The target is a bacterial DM2 domain-containing protein.

Target sequence: MAAKNNALNKPVTLSSELENVVGKGPMTRAQVTSKVWEHIKANDLQDANDRRMINPDAKLGAVIGKDQISMFKMTAAVSKHLT

Starting minibinder: LRRAKRRAAKVLNKIIIQLTKLYKKTGDDLVEDLIDLAKRVASDPDGSGITAHDAIMVWLILSDVMNKHASHKKIMKKLEPLSDQLFDLSVMIE

Computed backbone of the complex, before any changes:
Amino acid sequence: MAAKNNALNKPVTLSSELENVVGKGPMTRAQVTSKVWEHIKANDLQDANDRRMINPDAKLGAVIGKDQISMFKMTAAVSKHLT
Amino acid sequence: LRRAKRRAAKVLNKIIIQLTKLYKKTGDDLVEDLIDLAKRVASDPDGSGITAHDAIMVWLILSDVMNKHASHKKIMKKLEPLSDQLFDLSVMIE
């Protein structure tokens, strides 16, 4: 085993709520980040007037809350669903 | 588009300087890995290889790092405007 564990490439366990958004884990933190972004883009969840703000759908809302949230604060909310 | 990519490379290099200071203070492997990612994204000094996807990925991970290390006020004060610039540039490159 030559691979070195690191924070971006170490597999993490996902909550079931996060798995509904990004797919079944385990997966790396980098993969989670990429898949959350893909979900946001695919479902047009960025606010039309402020691209920094996210208007969650039902699936993402189970992770980050249903109210509008900045993408900056969203990353902290998503991280709470990783172990 | 080319001007935005050149600016993104410059912003990323400034972010790397601040993240390097943060890593020295914290020893946090997430910070070290973000430095490595940012260096790969900004490997061409004119930014020619930077995509919108790369810029936003760096920005999302940077946001996580900034939330985690918010107590390092001096470094965060430097990173906040750079983070804002990186996001704006990611939109311009898109």

All structures and outcomes here are computed predictions, and none has been tested experimentally.

## Binder M66->L

M66, on the binder's third helix, rests against target F72, and M66->L replaces its flexible chain with a branched one. The variant comes out behind in the prediction, so the starting design remains the incumbent. Leucine still touches F72, though binder L30 loses contact with target A7. Methionine may simply mould itself better to the aromatic ring.

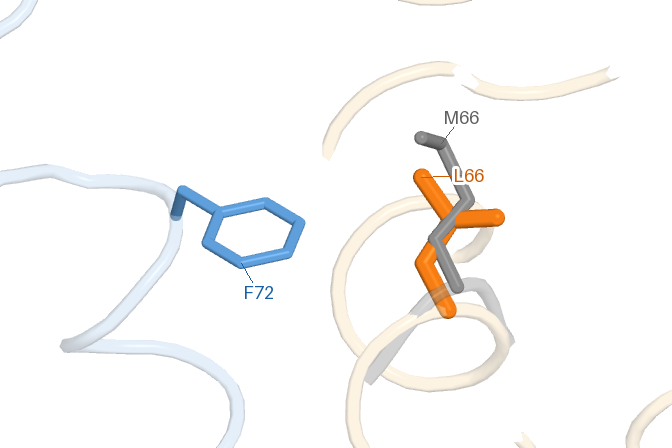
M66->L beside target F72, with the old side chain in gray, the new one in orange and the target in blue. Here and below, any dashes link polar atoms that lie close in one sampled model; the text counts only contacts that most of the models share.

## Binder L34->Y

L34->Y enlarges a helix 2 residue that only grazes target L8. Predicted affinity falls. The tyrosine merely brushes target R29, and while binder I56 gains contact with target M71, binder I61 comes away from L8. The ring probably disturbs the local packing without finding a useful surface of its own.

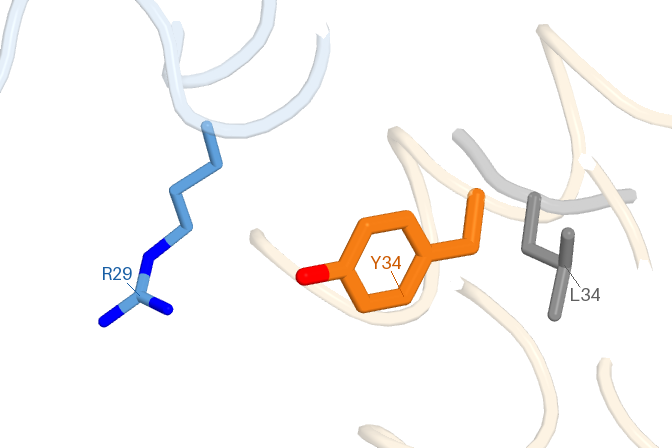
L34->Y, shown with target R29.

## Binder H53->R

H53 on helix 3 lies just within reach of target S34 and W37. The substitution H53->R is predicted to be neutral and is not kept. Arginine forms a hydrogen bond to S34, and binder L30 picks up target R29, but these gains may only offset the cost of ordering a long side chain.

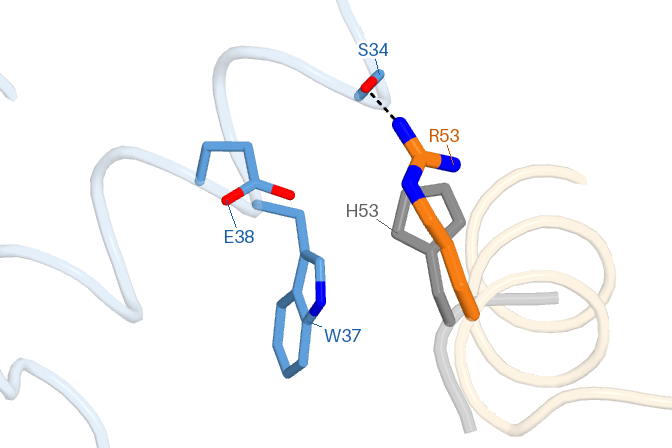
H53->R near target S34, W37 and E38.

## Binder E94->K

E94, in the loop that ends the binder, forms salt bridges with target K41 and R51, and E94->K reverses its charge. Computed binding goes down. The lysine finds no lasting partner on the target. Either the lost salt bridges or repulsion from this basic patch could be responsible, and this variant alone cannot separate them.

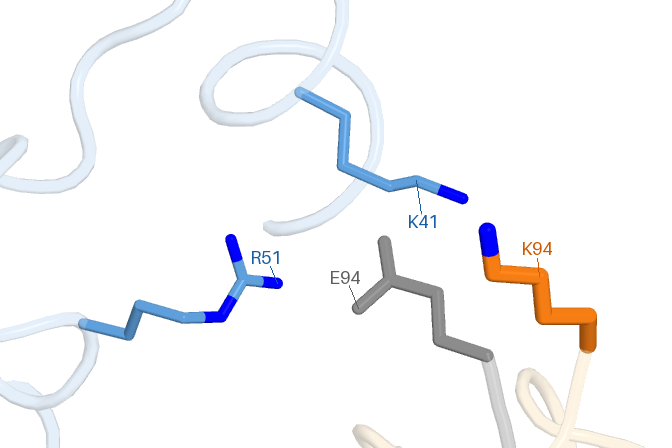
E94->K with target K41 and R51.

## Binder E94->S

E94->S exchanges the same glutamate, the partner of target K41 and R51, for a small uncharged residue. Predicted affinity is essentially unchanged, and the incumbent stays. Serine makes no persistent contact, while elsewhere binder D33, L37 and H53 gain contacts with target A7, L8 and S34, respectively. The salt bridges look dispensable, although those gains could be masking a loss.

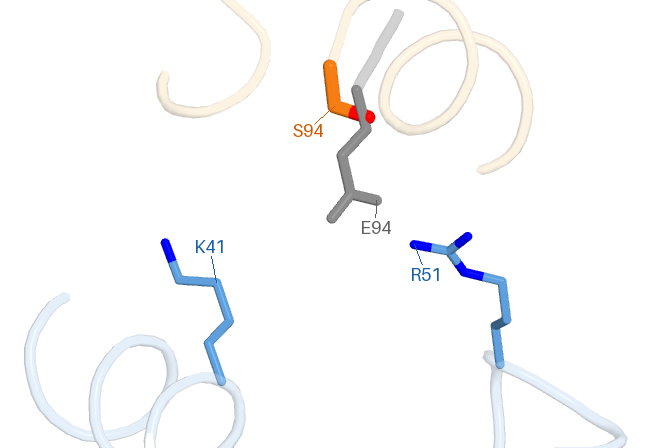
E94->S alongside target K41 and R51.

## Binder D33->W

D33 on helix 2 sits against N6 and L8 in the target's N-terminal loop and hydrogen bonds to the backbone of A7 and L8. D33->W is computed to be strongly unfavorable. Tryptophan lies against target L8 and A30, but the backbone bonds are gone, as is the contact between binder L30 and A7. A carboxylate is well suited to accepting hydrogen bonds from exposed loop amides, and added nonpolar surface apparently cannot replace that.

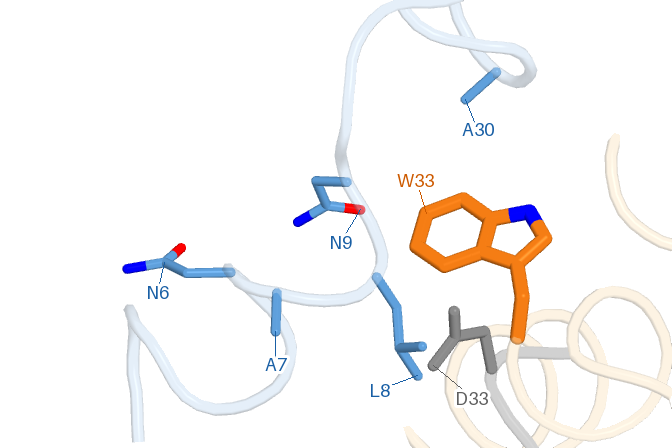
D33->W among target N6, A7, L8, N9 and A30.

## Binder E94->Q

E94->Q keeps the shape of the glutamate that pairs with target K41 and R51 but removes its charge. The variant comes out level in the prediction and is not adopted. Glutamine only skims those residues, and this time no new contacts appear elsewhere. Taken with serine, this suggests that the lysine penalty comes from placing positive charge near a basic patch.

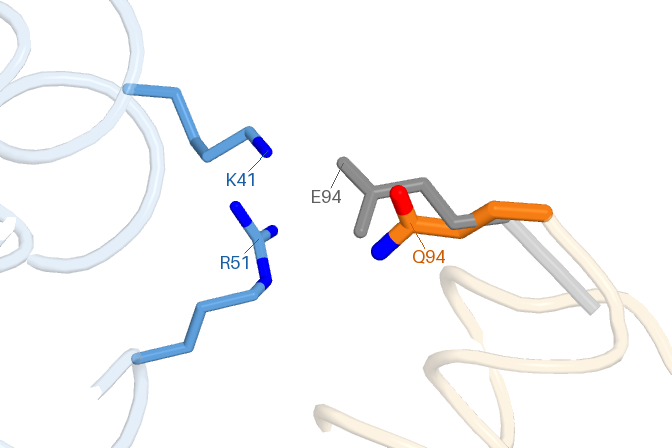
E94->Q next to target K41 and R51.

## Binder F87->K

F87 on helix 4 nestles among target R51, R52 and M71, and F87->K trades its ring for a charged chain. Predicted affinity falls sharply. The variant has no reliable placement on the target, so its contacts cannot be read. Presumably lysine both gives up the aromatic packing and brings a positive charge up against the arginines.

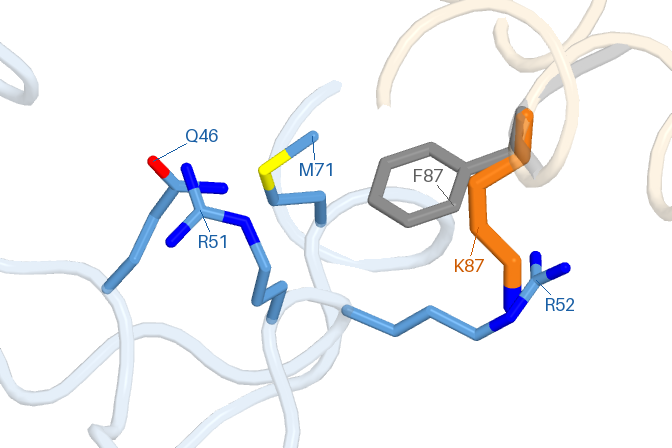
F87->K, superimposed on the earlier design's pose, with target Q46, R51, R52 and M71.

## Binder V91->M

One turn further along helix 4, V91 touches target R51, and V91->M lengthens the side chain. The substitution is predicted to be beneficial, and this variant becomes the incumbent. Methionine keeps R51 and also reaches target W37, so the likely gain is nonpolar contact with a ring that valine is too short to meet. Binder H53 also gains a hydrogen bond to target S34, and binder D33 a contact with target N5, either of which may contribute.

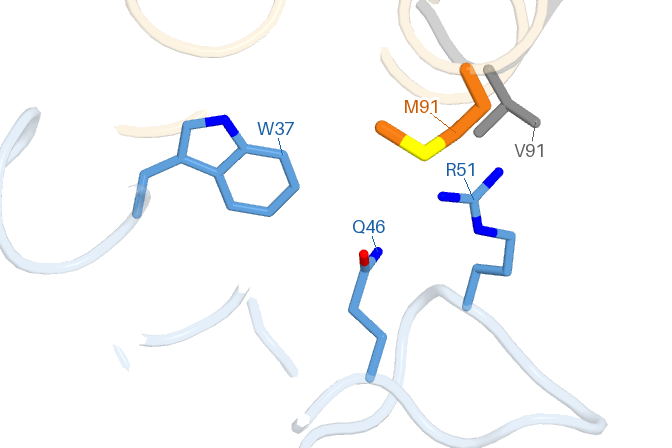
V91->M with target W37, Q46 and R51.

## Binder D64->L

D64 on helix 3 makes a salt bridge with target R29, a hydrogen bond to S79 and a backbone hydrogen bond to T75. With D64->L, computed binding holds steady, and the aspartate is retained. Leucine keeps the backbone bond and leans on T75, but gives up the R29 and S79 interactions, and binder L60 loses target W37. New packing and a smaller cost of shedding water may balance those losses.

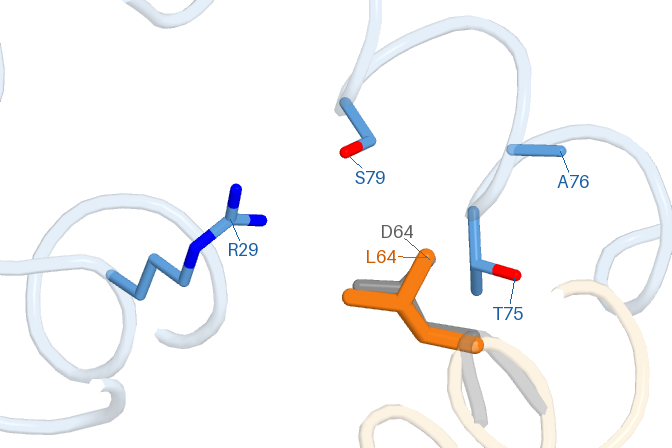
D64->L amid target R29, T75, A76 and S79.

## Binder L30->Y

L30 on helix 2 lies against target A7 and L8, and L30->Y puts an aromatic ring there. This variant trails the incumbent in the prediction. Tyrosine keeps those contacts and adds target R29, while the hydrogen bond from binder H53 to target S34 disappears. The local contacts do not explain the decline, though the larger ring might shift how the binder sits.

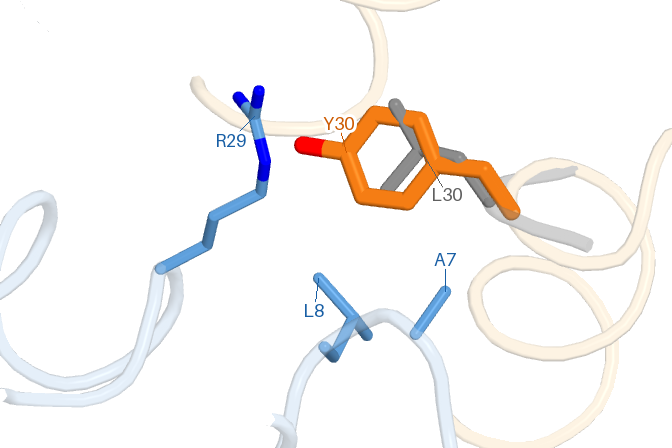
L30->Y beside target A7, L8 and R29.

## Binder M91->L

The incumbent's M91 spans target W37 and R51, and M91->L offers a similar volume in a shorter, branched form. Computed binding drops steeply. Leucine touches R51 but not W37, and binder H53 loses its bond to target S34. That resembles the valine pattern and supports the idea that reach matters here. The size of the drop suggests that leucine's branching also fits awkwardly.

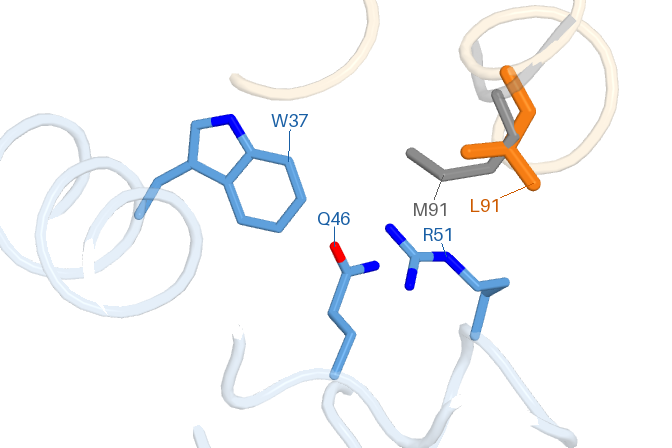
M91->L near target W37, Q46 and R51.

## Binder D33->I

In the incumbent, D33 contacts target N5 and L8 and still bonds to the backbone of A7 and L8. D33->I is predicted to be strongly deleterious. Isoleucine touches A7 and L8 without hydrogen bonding, and binder I61 loses its hold on L8. Since a modest hydrophobic residue and a very large one both fare badly, the missing backbone bonds are a likelier cause than bulk.

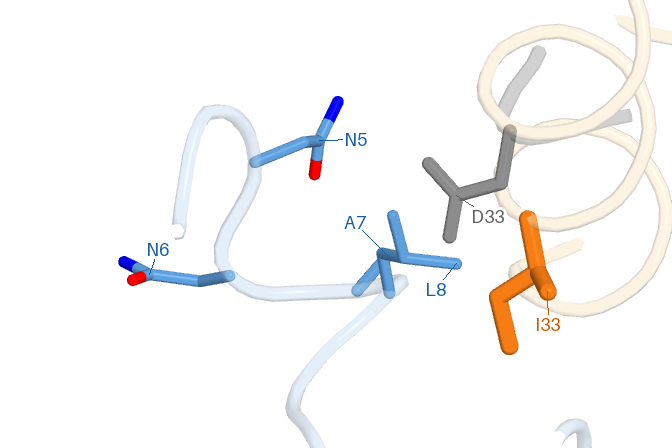
D33->I with target N5, N6, A7 and L8.

## Binder S63->Q

S63 on helix 3 is tucked against target F72 and T75, and S63->Q makes it longer while keeping it polar. The variant comes out far behind in the prediction. Glutamine touches the same residues, but its neighbours rearrange. Binder W59 loses F72, and binder D64 loses its salt bridge to target R29 and trades its backbone bond to T75 for a side-chain one. The site seems too tight for glutamine, which probably pushes the helix out of position.

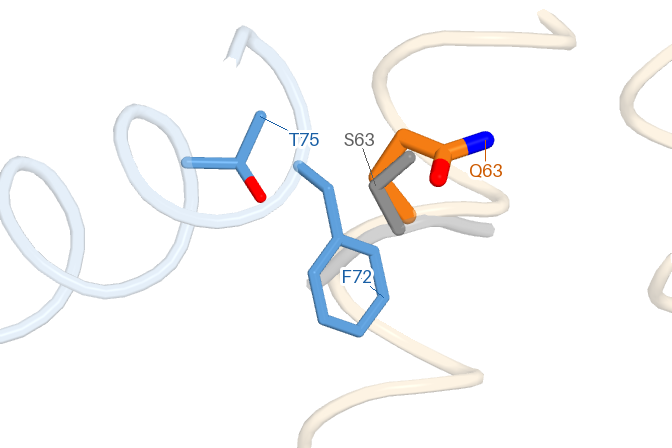
S63->Q next to target F72 and T75.

## Binder N67->Q

N67, a turn along helix 3, hydrogen bonds to target T75 and the backbone of F72, and lies against F72 and A76. N67->Q extends it by one methylene. Predicted affinity rises, and the variant, which also carries M91, becomes the incumbent. Glutamine preserves the hydrogen bonds and the F72 contact but leaves A76. No new contact explains the gain, though the longer chain may give the amide better bonding geometry.

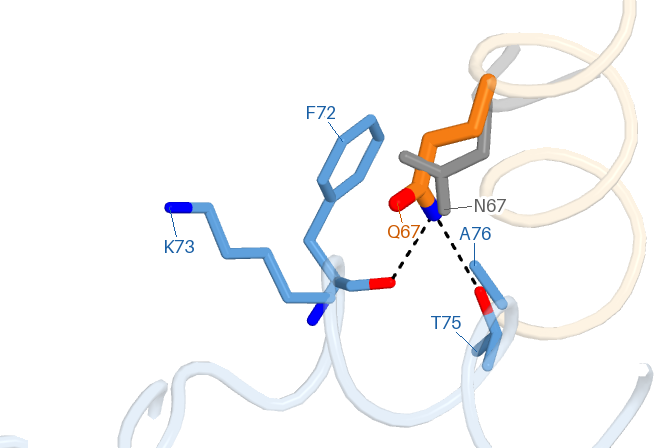
N67->Q among target F72, K73, T75 and A76.

## Binder L60->R

L60, in the middle of helix 3, is surrounded by target T33, W37, M71 and T75. L60->R is computed to be highly unfavorable. The prediction yields no dependable bound arrangement, so there are no new contacts to inspect. Most likely this largely nonpolar hollow can neither house the longer side chain nor satisfy its charge.

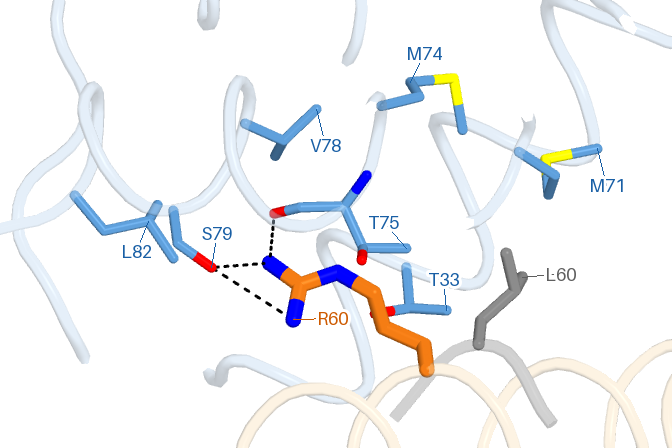
L60->R, overlaid on the earlier design's pose, with target residues including T33, M71, M74 and T75.

## Binder M92->E

M92->E introduces a negative charge at a helix 4 position that has no sustained contact with the target. The substitution is predicted to be neutral and is not carried forward. Glutamate does not engage the target either, which probably explains the indifference, despite the sensitivity of neighbouring position 91.

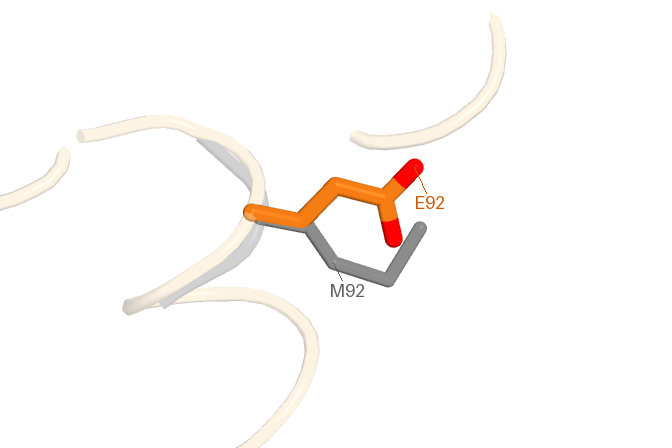
M92->E, with no target residue near enough to be drawn.

## Binder F87->I

F87->I replaces the ring that lies against target R51, R52 and M71 with a smaller aliphatic group. Computed binding goes down, and phenylalanine stays. Isoleucine retains only R52, while binder L60 loses M71 and binder M91 loses target W37. A new salt bridge between binder E32 and target K4 does not make up the difference. Hydrophobicity alone seems insufficient, as the broad ring appears to fill this site and support the packing around it.

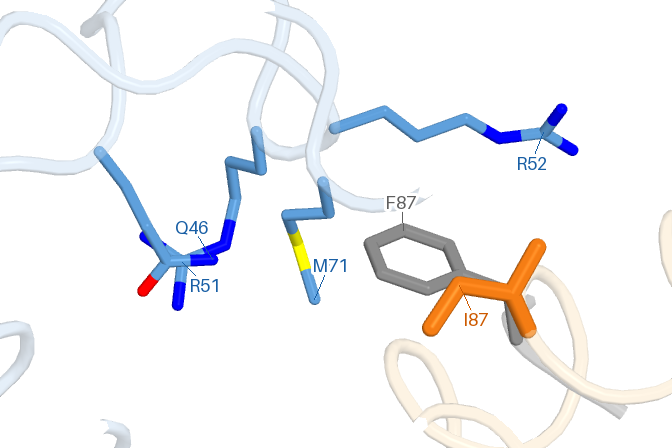
F87->I with target Q46, R51, R52 and M71.

## The resulting design

The best design of the run is V91M and N67Q combined, written V91->M/N67->Q, and it comes out far ahead of the starting design in the prediction.

Final sequence: LRRAKRRAAKVLNKIIIQLTKLYKKTGDDLVEDLIDLAKRVASDPDGSGITAHDAIMVWLILSDVMQKHASHKKIMKKLEPLSDQLFDLSMMIE

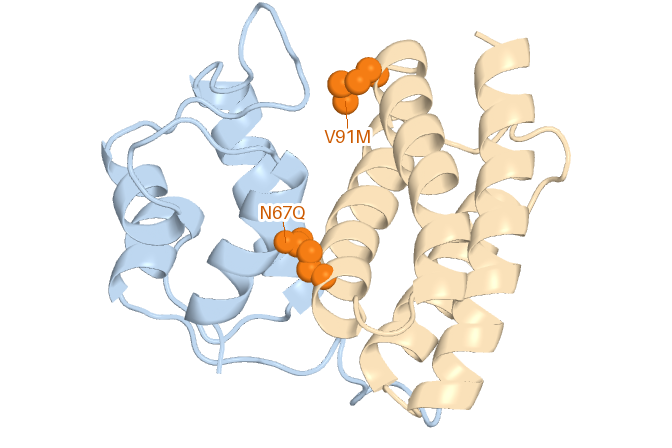
The final complex, with the target in pale blue, the binder in pale orange and the side chains of V91->M/N67->Q as orange spheres.

## What this target wants from a binder

The predictions favor a nonpolar core over target W37 and M71. On the binder, that means leucine at 60, an aromatic ring at 87 against target R51, R52 and M71, and a long, unbranched methionine at 91 that reaches W37. Positive charge at 60 or 87 is best avoided, as are isoleucine at 87 and shorter, branched residues at 91.

Around that core, they favor polar groups that bond to the target's backbone. Binder position 33 prefers aspartate, which holds target A7 and L8, over the hydrophobic replacements tried. Position 67 does better with glutamine than asparagine beside target F72 and T75. Nearby, binder position 63 appears to need a small side chain, and 66 prefers methionine to leucine. Tyrosine at binder 30 or 34 lowers predicted affinity, even where it adds contact.

The salt bridges tested matter less than they look. Binder D64 and E94 can each lose their charge with little change in computed binding, although position 94 should not turn positive next to target K41 and R51.